# Side-chain changes in a minibinder against ribonuclease P protein

The site on the ribonuclease P protein component from Flavobacteriaceae poses a mixed chemical problem. A binder must accommodate exposed nonpolar side chains alongside a strongly basic loop, on a surface built from both helices and strands. All structures and outcomes described here are computed predictions, and none has been measured.

Target sequence: MKNRFNKTEKLKSKTLIASLFSEGQSVSAYPLRLVYLKIPLSERSQLKVGVSVPKRHFKKAVDRNHIKRLLREGYRLNKVAYFNNIETSYAFMILYIGKKGTTFDEIHTKTQRLFEAFLKKTAP

Starting binder, 76 residues: DEVEEFLDAIDRSRSKHALPNFIRYVDASELDEEAIRRLARRIVRRYRHPRIRRAIEKHVVSEETRELFEELLDEA

Here is the predicted structure of the unmutated complex.
Amino acid sequence: MKNRFNKTEKLKSKTLIASLFSEGQSVSAYPLRLVYLKIPLSERSQLKVGVSVPKRHFKKAVDRNHIKRLLREGYRLNKVAYFNNIETSYAFMILYIGKKGTTFDEIHTKTQRLFEAFLKKTAP
Amino acid sequence: DEVEEFLDAIDRSRSKHALPNFIRYVDASELDEEAIRRLARRIVRRYRHPRIRRAIEKHVVSEETRELFEELLDEA
């Protein structure tokens, strides 16, 4: 089991990101929102995950990068517990919709709530 | 190029999830202000204004994003 956020897990395709927002569904656990889209199966089921912190709300790059690191840590530390047995591939975008002053504890706890909501909504 | 992909998506999308998601993207993206305004203008032109107002009310958006869409809706 690995807790790393590998390069192959990162959502980079501009076409896939546009499809994600045009066709995806969402769940929320304030201050987080997840937009997700099922994507075609590959030989290995996988997640393509991106994070976003709004530039117009957080003008300093240092502040945005700090929150992005917390979002990536939240995903990385929880992905094994929630997605180890996932049978389909998804594109994920984790959006920060909160105010200044978030903490690792808040992000970690809310990431768990977010992933629980995702699994409940996508359960067979 | 990312902006162009989204502009194409706004023009083509028929999903009921699209309008809320496009508003969410405008609200939470890392795009600069010029790009954000281009996307928002396309949304205002693509969707009926009452739908846009309901989507803003129903989904949590920042005050800045609300003000942007109100400005553009008033122009149209």

In the starting model, binder helices 1 and 2 lie against the target helix that carries K14, A18 and F21. The end of helix 2 reaches the target strands, and later binder segments meet the target loop containing K55, R56 and H57. Each round mutates the parent sequence, meaning the best design so far.

## Round 1: F22V

F22V is expected to weaken binding greatly, and the parent sequence is kept. In binder helix 2, F22 rests against target F21 and S22, whereas valine only grazes F21. The small, branched side chain probably cannot fill the space left by the ring. New contacts from binder A9 to target A18 and from binder S13 to target E23 do not compensate.

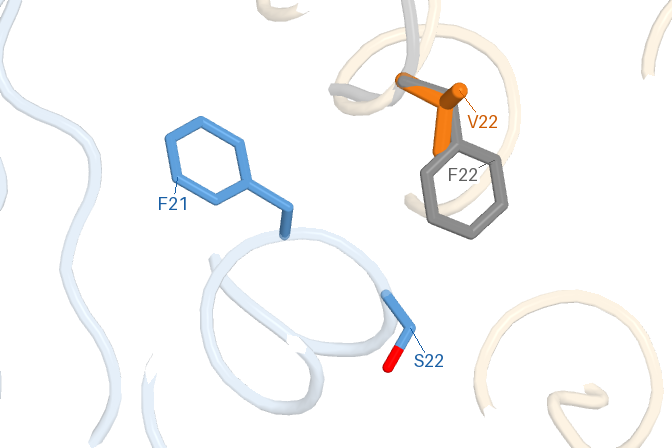
F22V near target F21 and S22, with the old side chain in gray, the new one in orange and target residues in blue. Here and below, any dashes link polar atoms that lie close in one sampled model; the discussion ignores those that don't recur across predictions.

## Round 2: F6D/S13G

F6D/S13G is predicted to be highly unfavorable for binding and is discarded. In the parent, F6 of helix 1 covers target I17, A18 and F21, while loop residue S13 hydrogen-bonds to the backbone of target S22. The variant cannot be placed reliably on the target. Aspartate puts a charge against a nonpolar patch and glycine removes a hydroxyl, so either could be responsible.

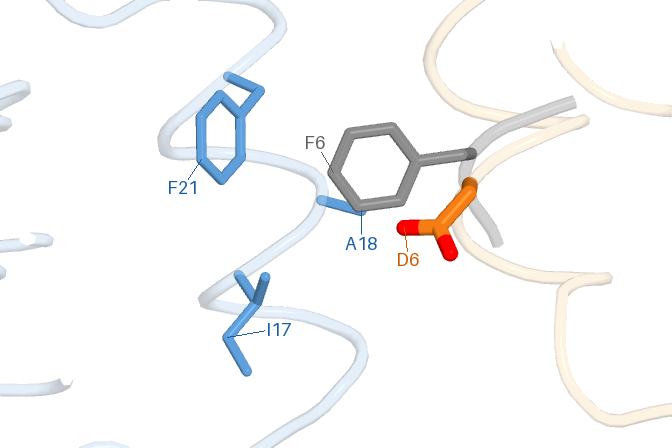
F6D with target I17, A18 and F21.

## Round 3: D27E

Relative to the parent sequence, D27E seems to favor complex formation in the model, and it is carried forward. D27, in helix 2, only brushes target P54 and H57. Glutamate forms a salt bridge with target R33, suggesting that the extra methylene brings the carboxylate within reach of a useful partner.

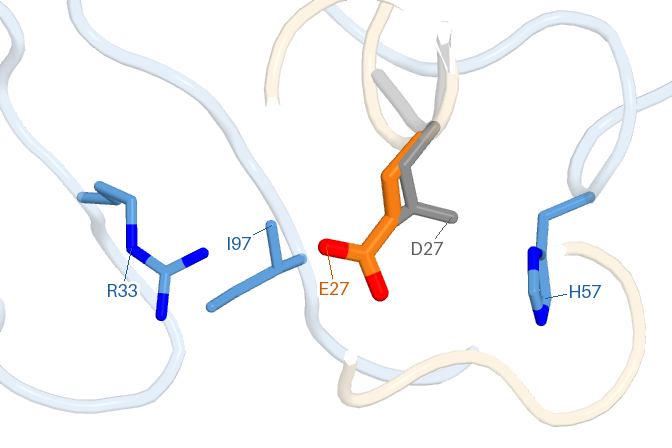
D27E with target R33, H57 and I97.

## Round 4: N21M/T65D

In the predictions, N21M/T65D appears to compromise binding severely, so the parent stands. Binder N21, in helix 2, lies against target F21 and hydrogen-bonds to the backbone of target F21 and G24. T65, in helix 5, only skims target R56. No dependable binding arrangement emerges for the variant. Methionine cannot reproduce the amide's hydrogen bonds, a plausible cause, although T65D may contribute.

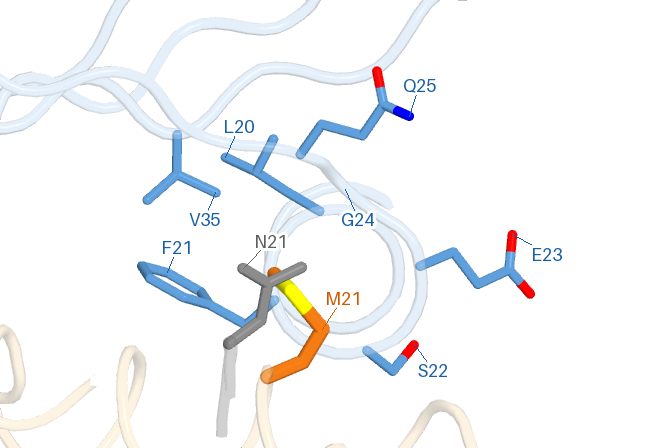
N21M beside target residues L20 to Q25 and V35.

## Round 5: E5H/R24Y

The E5H/R24Y variant, modelled with the target, is seemingly a stronger binder and becomes the parent sequence. Position 5, in helix 1, contacts target K14 with either side chain. In helix 2, R24 hydrogen-bonds to target S26 but holds its positive charge close to target R33. Tyrosine gives up that bond and lies against target R33 and I97. Replacing repulsion with aromatic packing could explain the gain, though this round cannot separate the mutations.

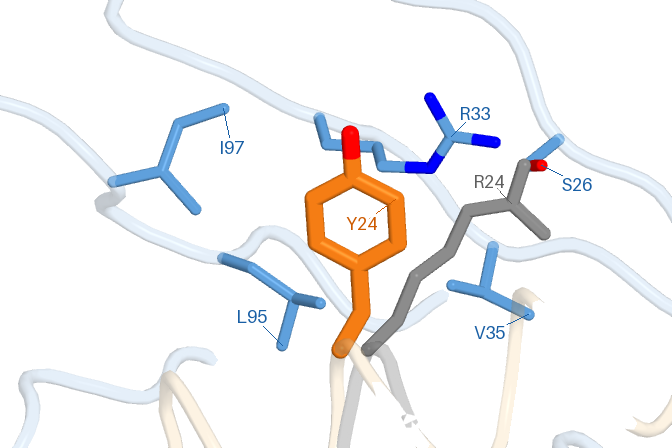
R24Y with target S26, R33, V35, L95 and I97.

## Round 6: V60E

V60E is expected to leave binding essentially unchanged and is not adopted. Binder loop residue V60 sits against target Y30 and I97, and glutamate retains only the Y30 contact. Its tolerance of a charge suggests that this position is partly exposed to solvent.

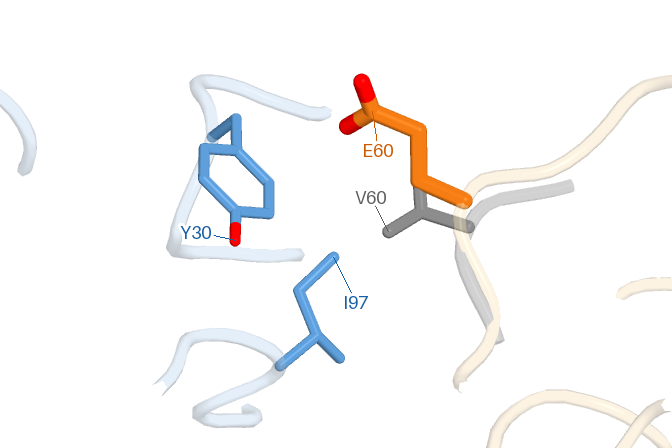
V60E with target Y30 and I97.

## Round 7: S13H

S13H is computed to be unfavorable for binding and is set aside. The serine hydrogen bond to the backbone of target S22 disappears, and histidine finds no lasting partner. Binder E30 also loses a salt bridge to target R64. The bulkier ring may fit this loop poorly, with effects beyond its own contact.

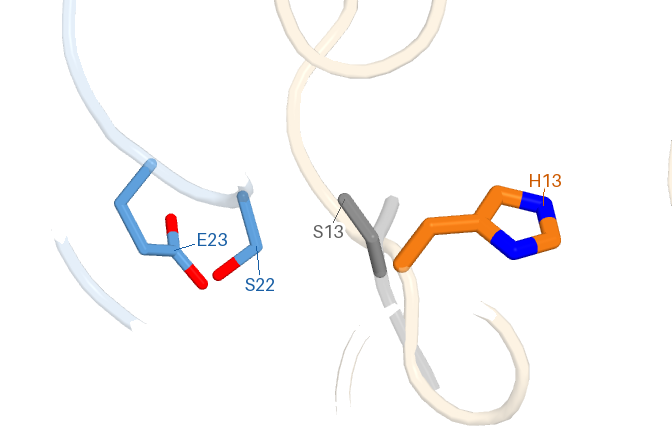
S13H with target S22 and E23.

## Round 8: S15A

Compared with the parent sequence, S15A seems to disfavor the modelled complex and is dropped. Loop residue S15 lightly touches target S22 and E23, and alanine touches only S22. These marginal contacts explain little. However, binder H17 loses its packing against target Q25, so the hydroxyl may help shape the loop leading into helix 2.

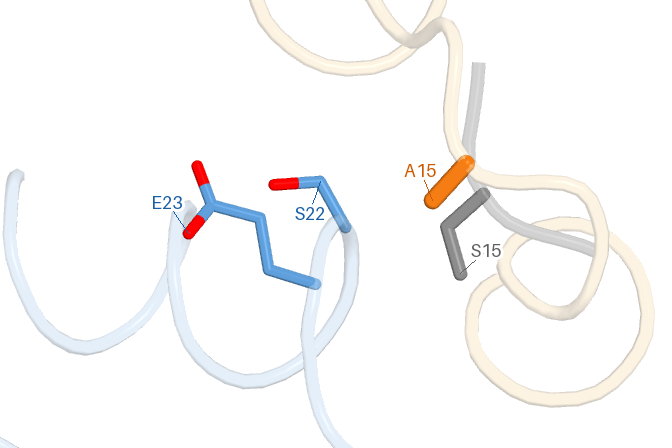
S15A with target S22 and E23.

## Round 9: I36L/L72V

According to the predictions, I36L/L72V appears neutral, and the parent is retained. Leucine at position 36, in helix 3, lies against target R56 just as isoleucine does. Position 72, in helix 5, makes no consistent target contact with either residue. Both exchanges preserve nonpolar character.

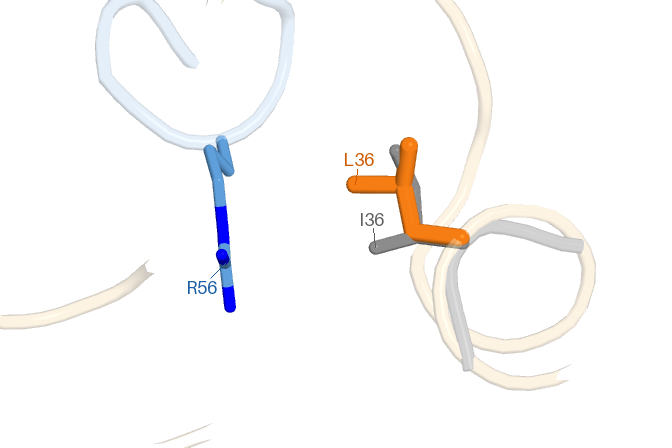
I36L with target R56.

## Round 10: E2D/H5N

The modelled E2D/H5N variant is seemingly no different as a binder and is not kept. In helix 1, D2 preserves the contact with target K14 and adds a salt bridge to it. N5 trades the histidine's packing on K14 for glancing contacts with target K14, T15 and A18. These changes may offset each other, or both may matter little.

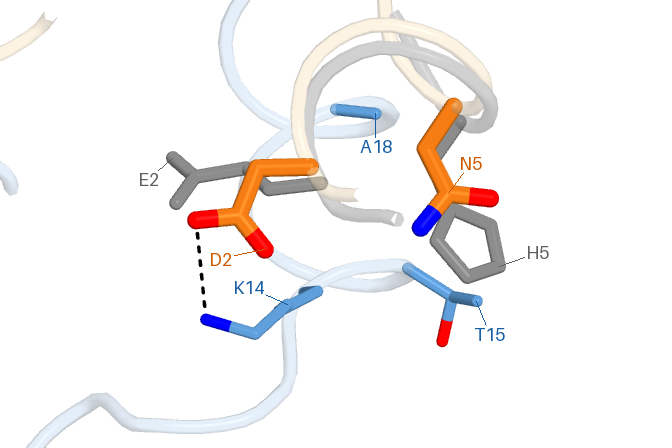
E2D and H5N with target K14, T15 and A18.

## Round 11: E2R/E64Y

E2R/E64Y is expected to leave binding about the same, so the parent continues. R2 largely withdraws from target K14, as like charges might. In helix 5, Y64 packs against target R56 instead of H57 and keeps the backbone hydrogen bond to R56, which needs no particular side chain. Binder E27 and V61 gain contacts with target I97 and Y30, respectively, without net benefit.

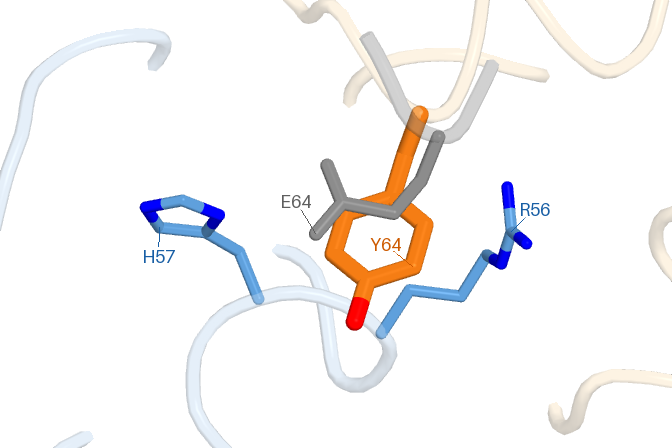
E64Y with target R56 and H57.

## Round 12: V60Y

V60Y is predicted to be neutral for binding and is not taken forward. Like valine, tyrosine lies against target Y30 and I97, so the larger ring apparently adds little. Elsewhere, binder N21 gains a hydrogen bond to target S26, while binder E30 loses its salt bridge to target R64. That bridge may therefore be dispensable.

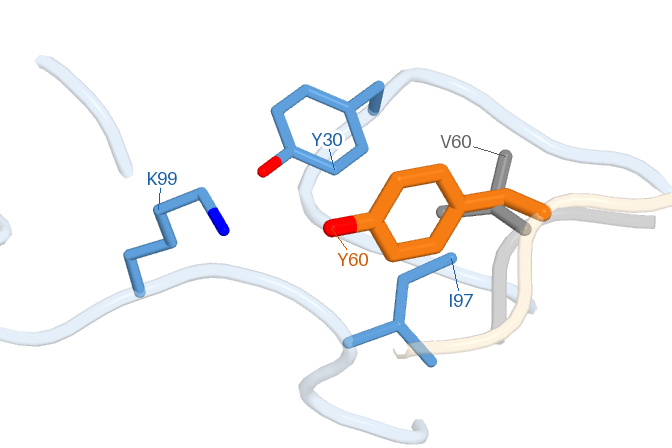
V60Y with target Y30, I97 and K99.

## Round 13: A28N

Relative to the parent sequence, A28N seems to disfavor complex formation in the model and is rejected. A28, at the end of helix 2, contacts target L95 and hydrogen-bonds through its backbone to target S52. Asparagine keeps these interactions and adds packing against target S52 and P54. Binder N21 also reaches target S26, and binder Y24 reaches L95.

However, the main-chain hydrogen bond between binder S29 and target K55 is lost, as is the packing of binder E30 on target K68. The larger side chain probably displaces the adjoining loop.

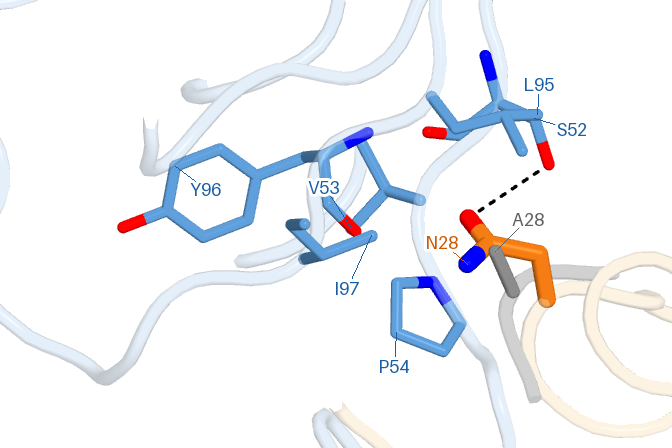
A28N with target S52, V53, P54, L95, Y96 and I97.

## Round 14: N21R/Y25R

In the predictions, N21R/Y25R appears to compromise binding severely, and the parent is unchanged. Both original helix 2 residues lie against target F21, and N21 also bonds to the target backbone. The variant has no credible docked arrangement. Losing the amide, losing the ring and adding positive charge near a basic protein could all contribute.

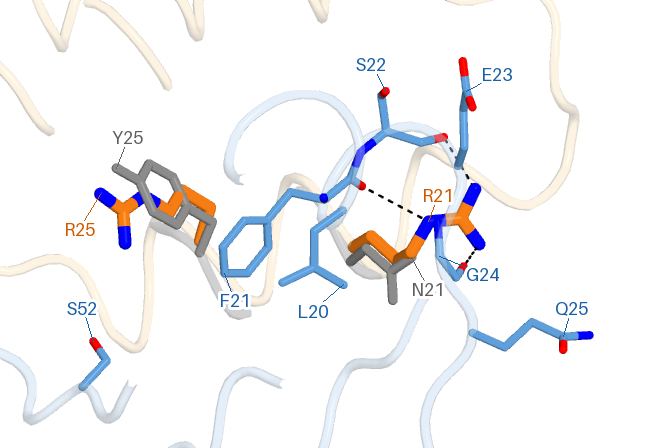
N21R and Y25R beside target residues L20 to Q25 and S52.

## Round 15: V60I

The modelled V60I variant is seemingly a weaker binder and is discarded. Isoleucine loses the loop's contacts from position 60 to target Y30 and I97, and only brushes target R33. Neither size nor polarity explains this, since glutamate and tyrosine are tolerated. Both of those retain the Y30 contact, which may be the relevant difference.

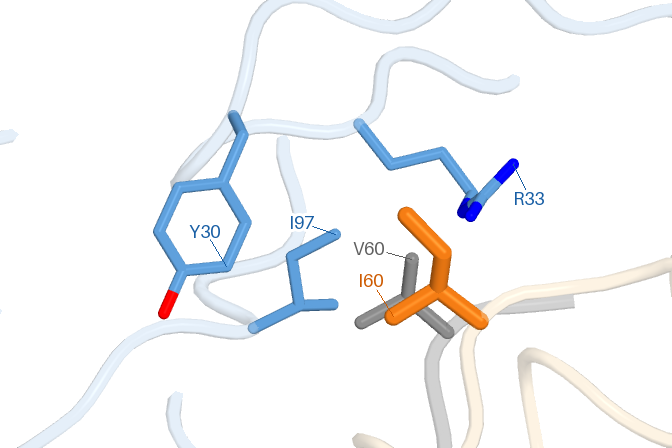
V60I with target Y30, R33 and I97.

## Round 16: E4R/S15T

E4R/S15T is expected to have little effect on binding and is not adopted. Position 4, in helix 1, has no persistent target contact before or after. T15 grazes target S22, much as alanine does, but retains a hydroxyl, consistent with a role in loop shape. Binder E2 loses its contact with target K14, and binder S13 its bond to target S22. That bond alone is thus unlikely to explain round 7.

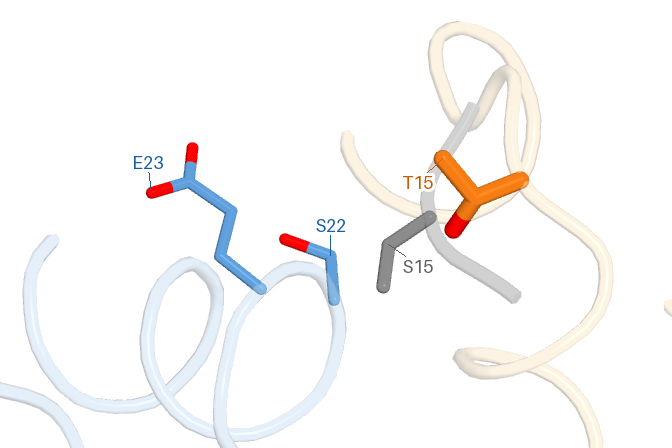
S15T with target S22 and E23.

## Round 17: H5E

H5E is computed to be neutral for binding, so histidine stays. The restored glutamate in helix 1 contacts target K14, as histidine does, and also T15. Because this reversion keeps Y24 at no apparent cost, it points to R24Y as the source of the predicted gain in round 5.

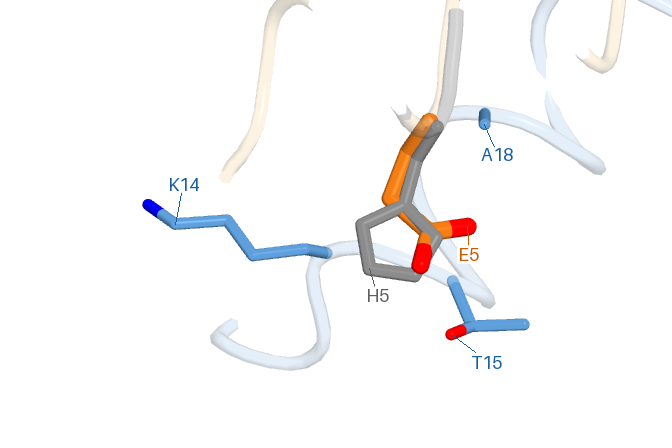
H5E with target K14, T15 and A18.

## Round 18: N21W/E64S

Against the parent sequence, N21W/E64S seems to disfavor the modelled complex strongly and is rejected. W21 spreads across target F21, S26, R33, V35 and L95 but forfeits the hydrogen bonds to the target backbone. S64 keeps its backbone bond to target R56 and adds hydrogen bonding to that residue, while leaving H57.

Binder E2 gains a salt bridge to target K14, and binder Y24 reaches target L95. However, binder S13, H17 and F22 lose their respective contacts with target S22, Q25 and F21. The bulky indole may shift helix 2, although E64S is not excluded as a cause.

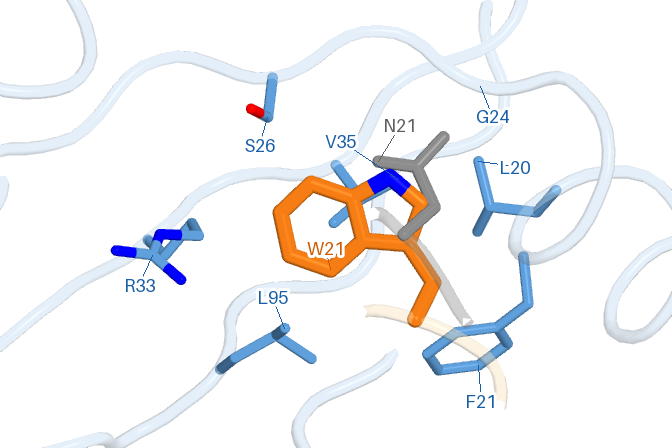
N21W with target L20, F21, G24, S26, R33, V35 and L95.

## The resulting design

The best design is the round 5 sequence, carrying E5H/R24Y/D27E. It is predicted to bind far better than the starting design, with a confidently modelled interface. In this model, binder E27 hydrogen-bonds to target H57, and its earlier salt bridge to R33 is absent.

Final sequence: DEVEHFLDAIDRSRSKHALPNFIYYVEASELDEEAIRRLARRIVRRYRHPRIRRAIEKHVVSEETRELFEELLDEA

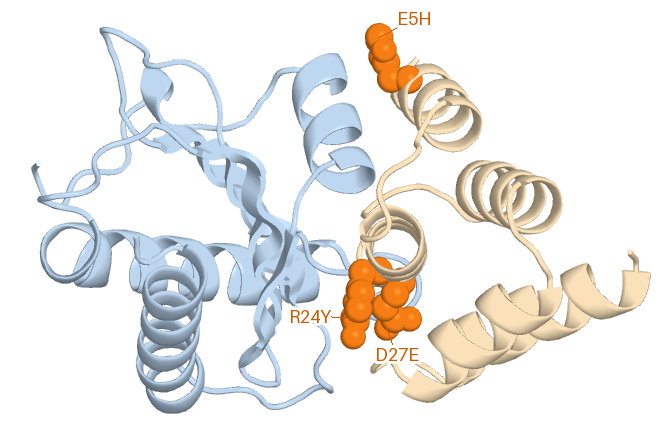
The whole final complex, with the target in pale blue, the binder in pale orange and side chains that differ from the start as orange spheres.

## What the target asks of a binder

The predictions favor an aromatic cluster around target F21, formed by binder F6, F22 and Y25, with direct evidence only for F22. Beside it, asparagine at binder position 21 bonds to the target backbone. Every variant replacing it fares far worse, although each carries a second mutation.

Near target R33, the predictions favor tyrosine over arginine at binder position 24 and glutamate over aspartate at 27. Alanine suits position 28, where the binder backbone approaches the target closely. The first loop appears to prefer serine at 13 and a small hydroxyl-bearing residue at 15. Binder E30 and E33 complement target R64, K68 and R56, though neither is mutated here.

Binder positions 2, 4, 5, 36 and 72 tolerate the substitutions tried, and position 60 accepts valine, glutamate or tyrosine but not isoleucine. The models argue against shrinking the aromatic cluster, placing positive charge beside target R33, and adding bulk that gains packing at the expense of hydrogen bonds to the target backbone.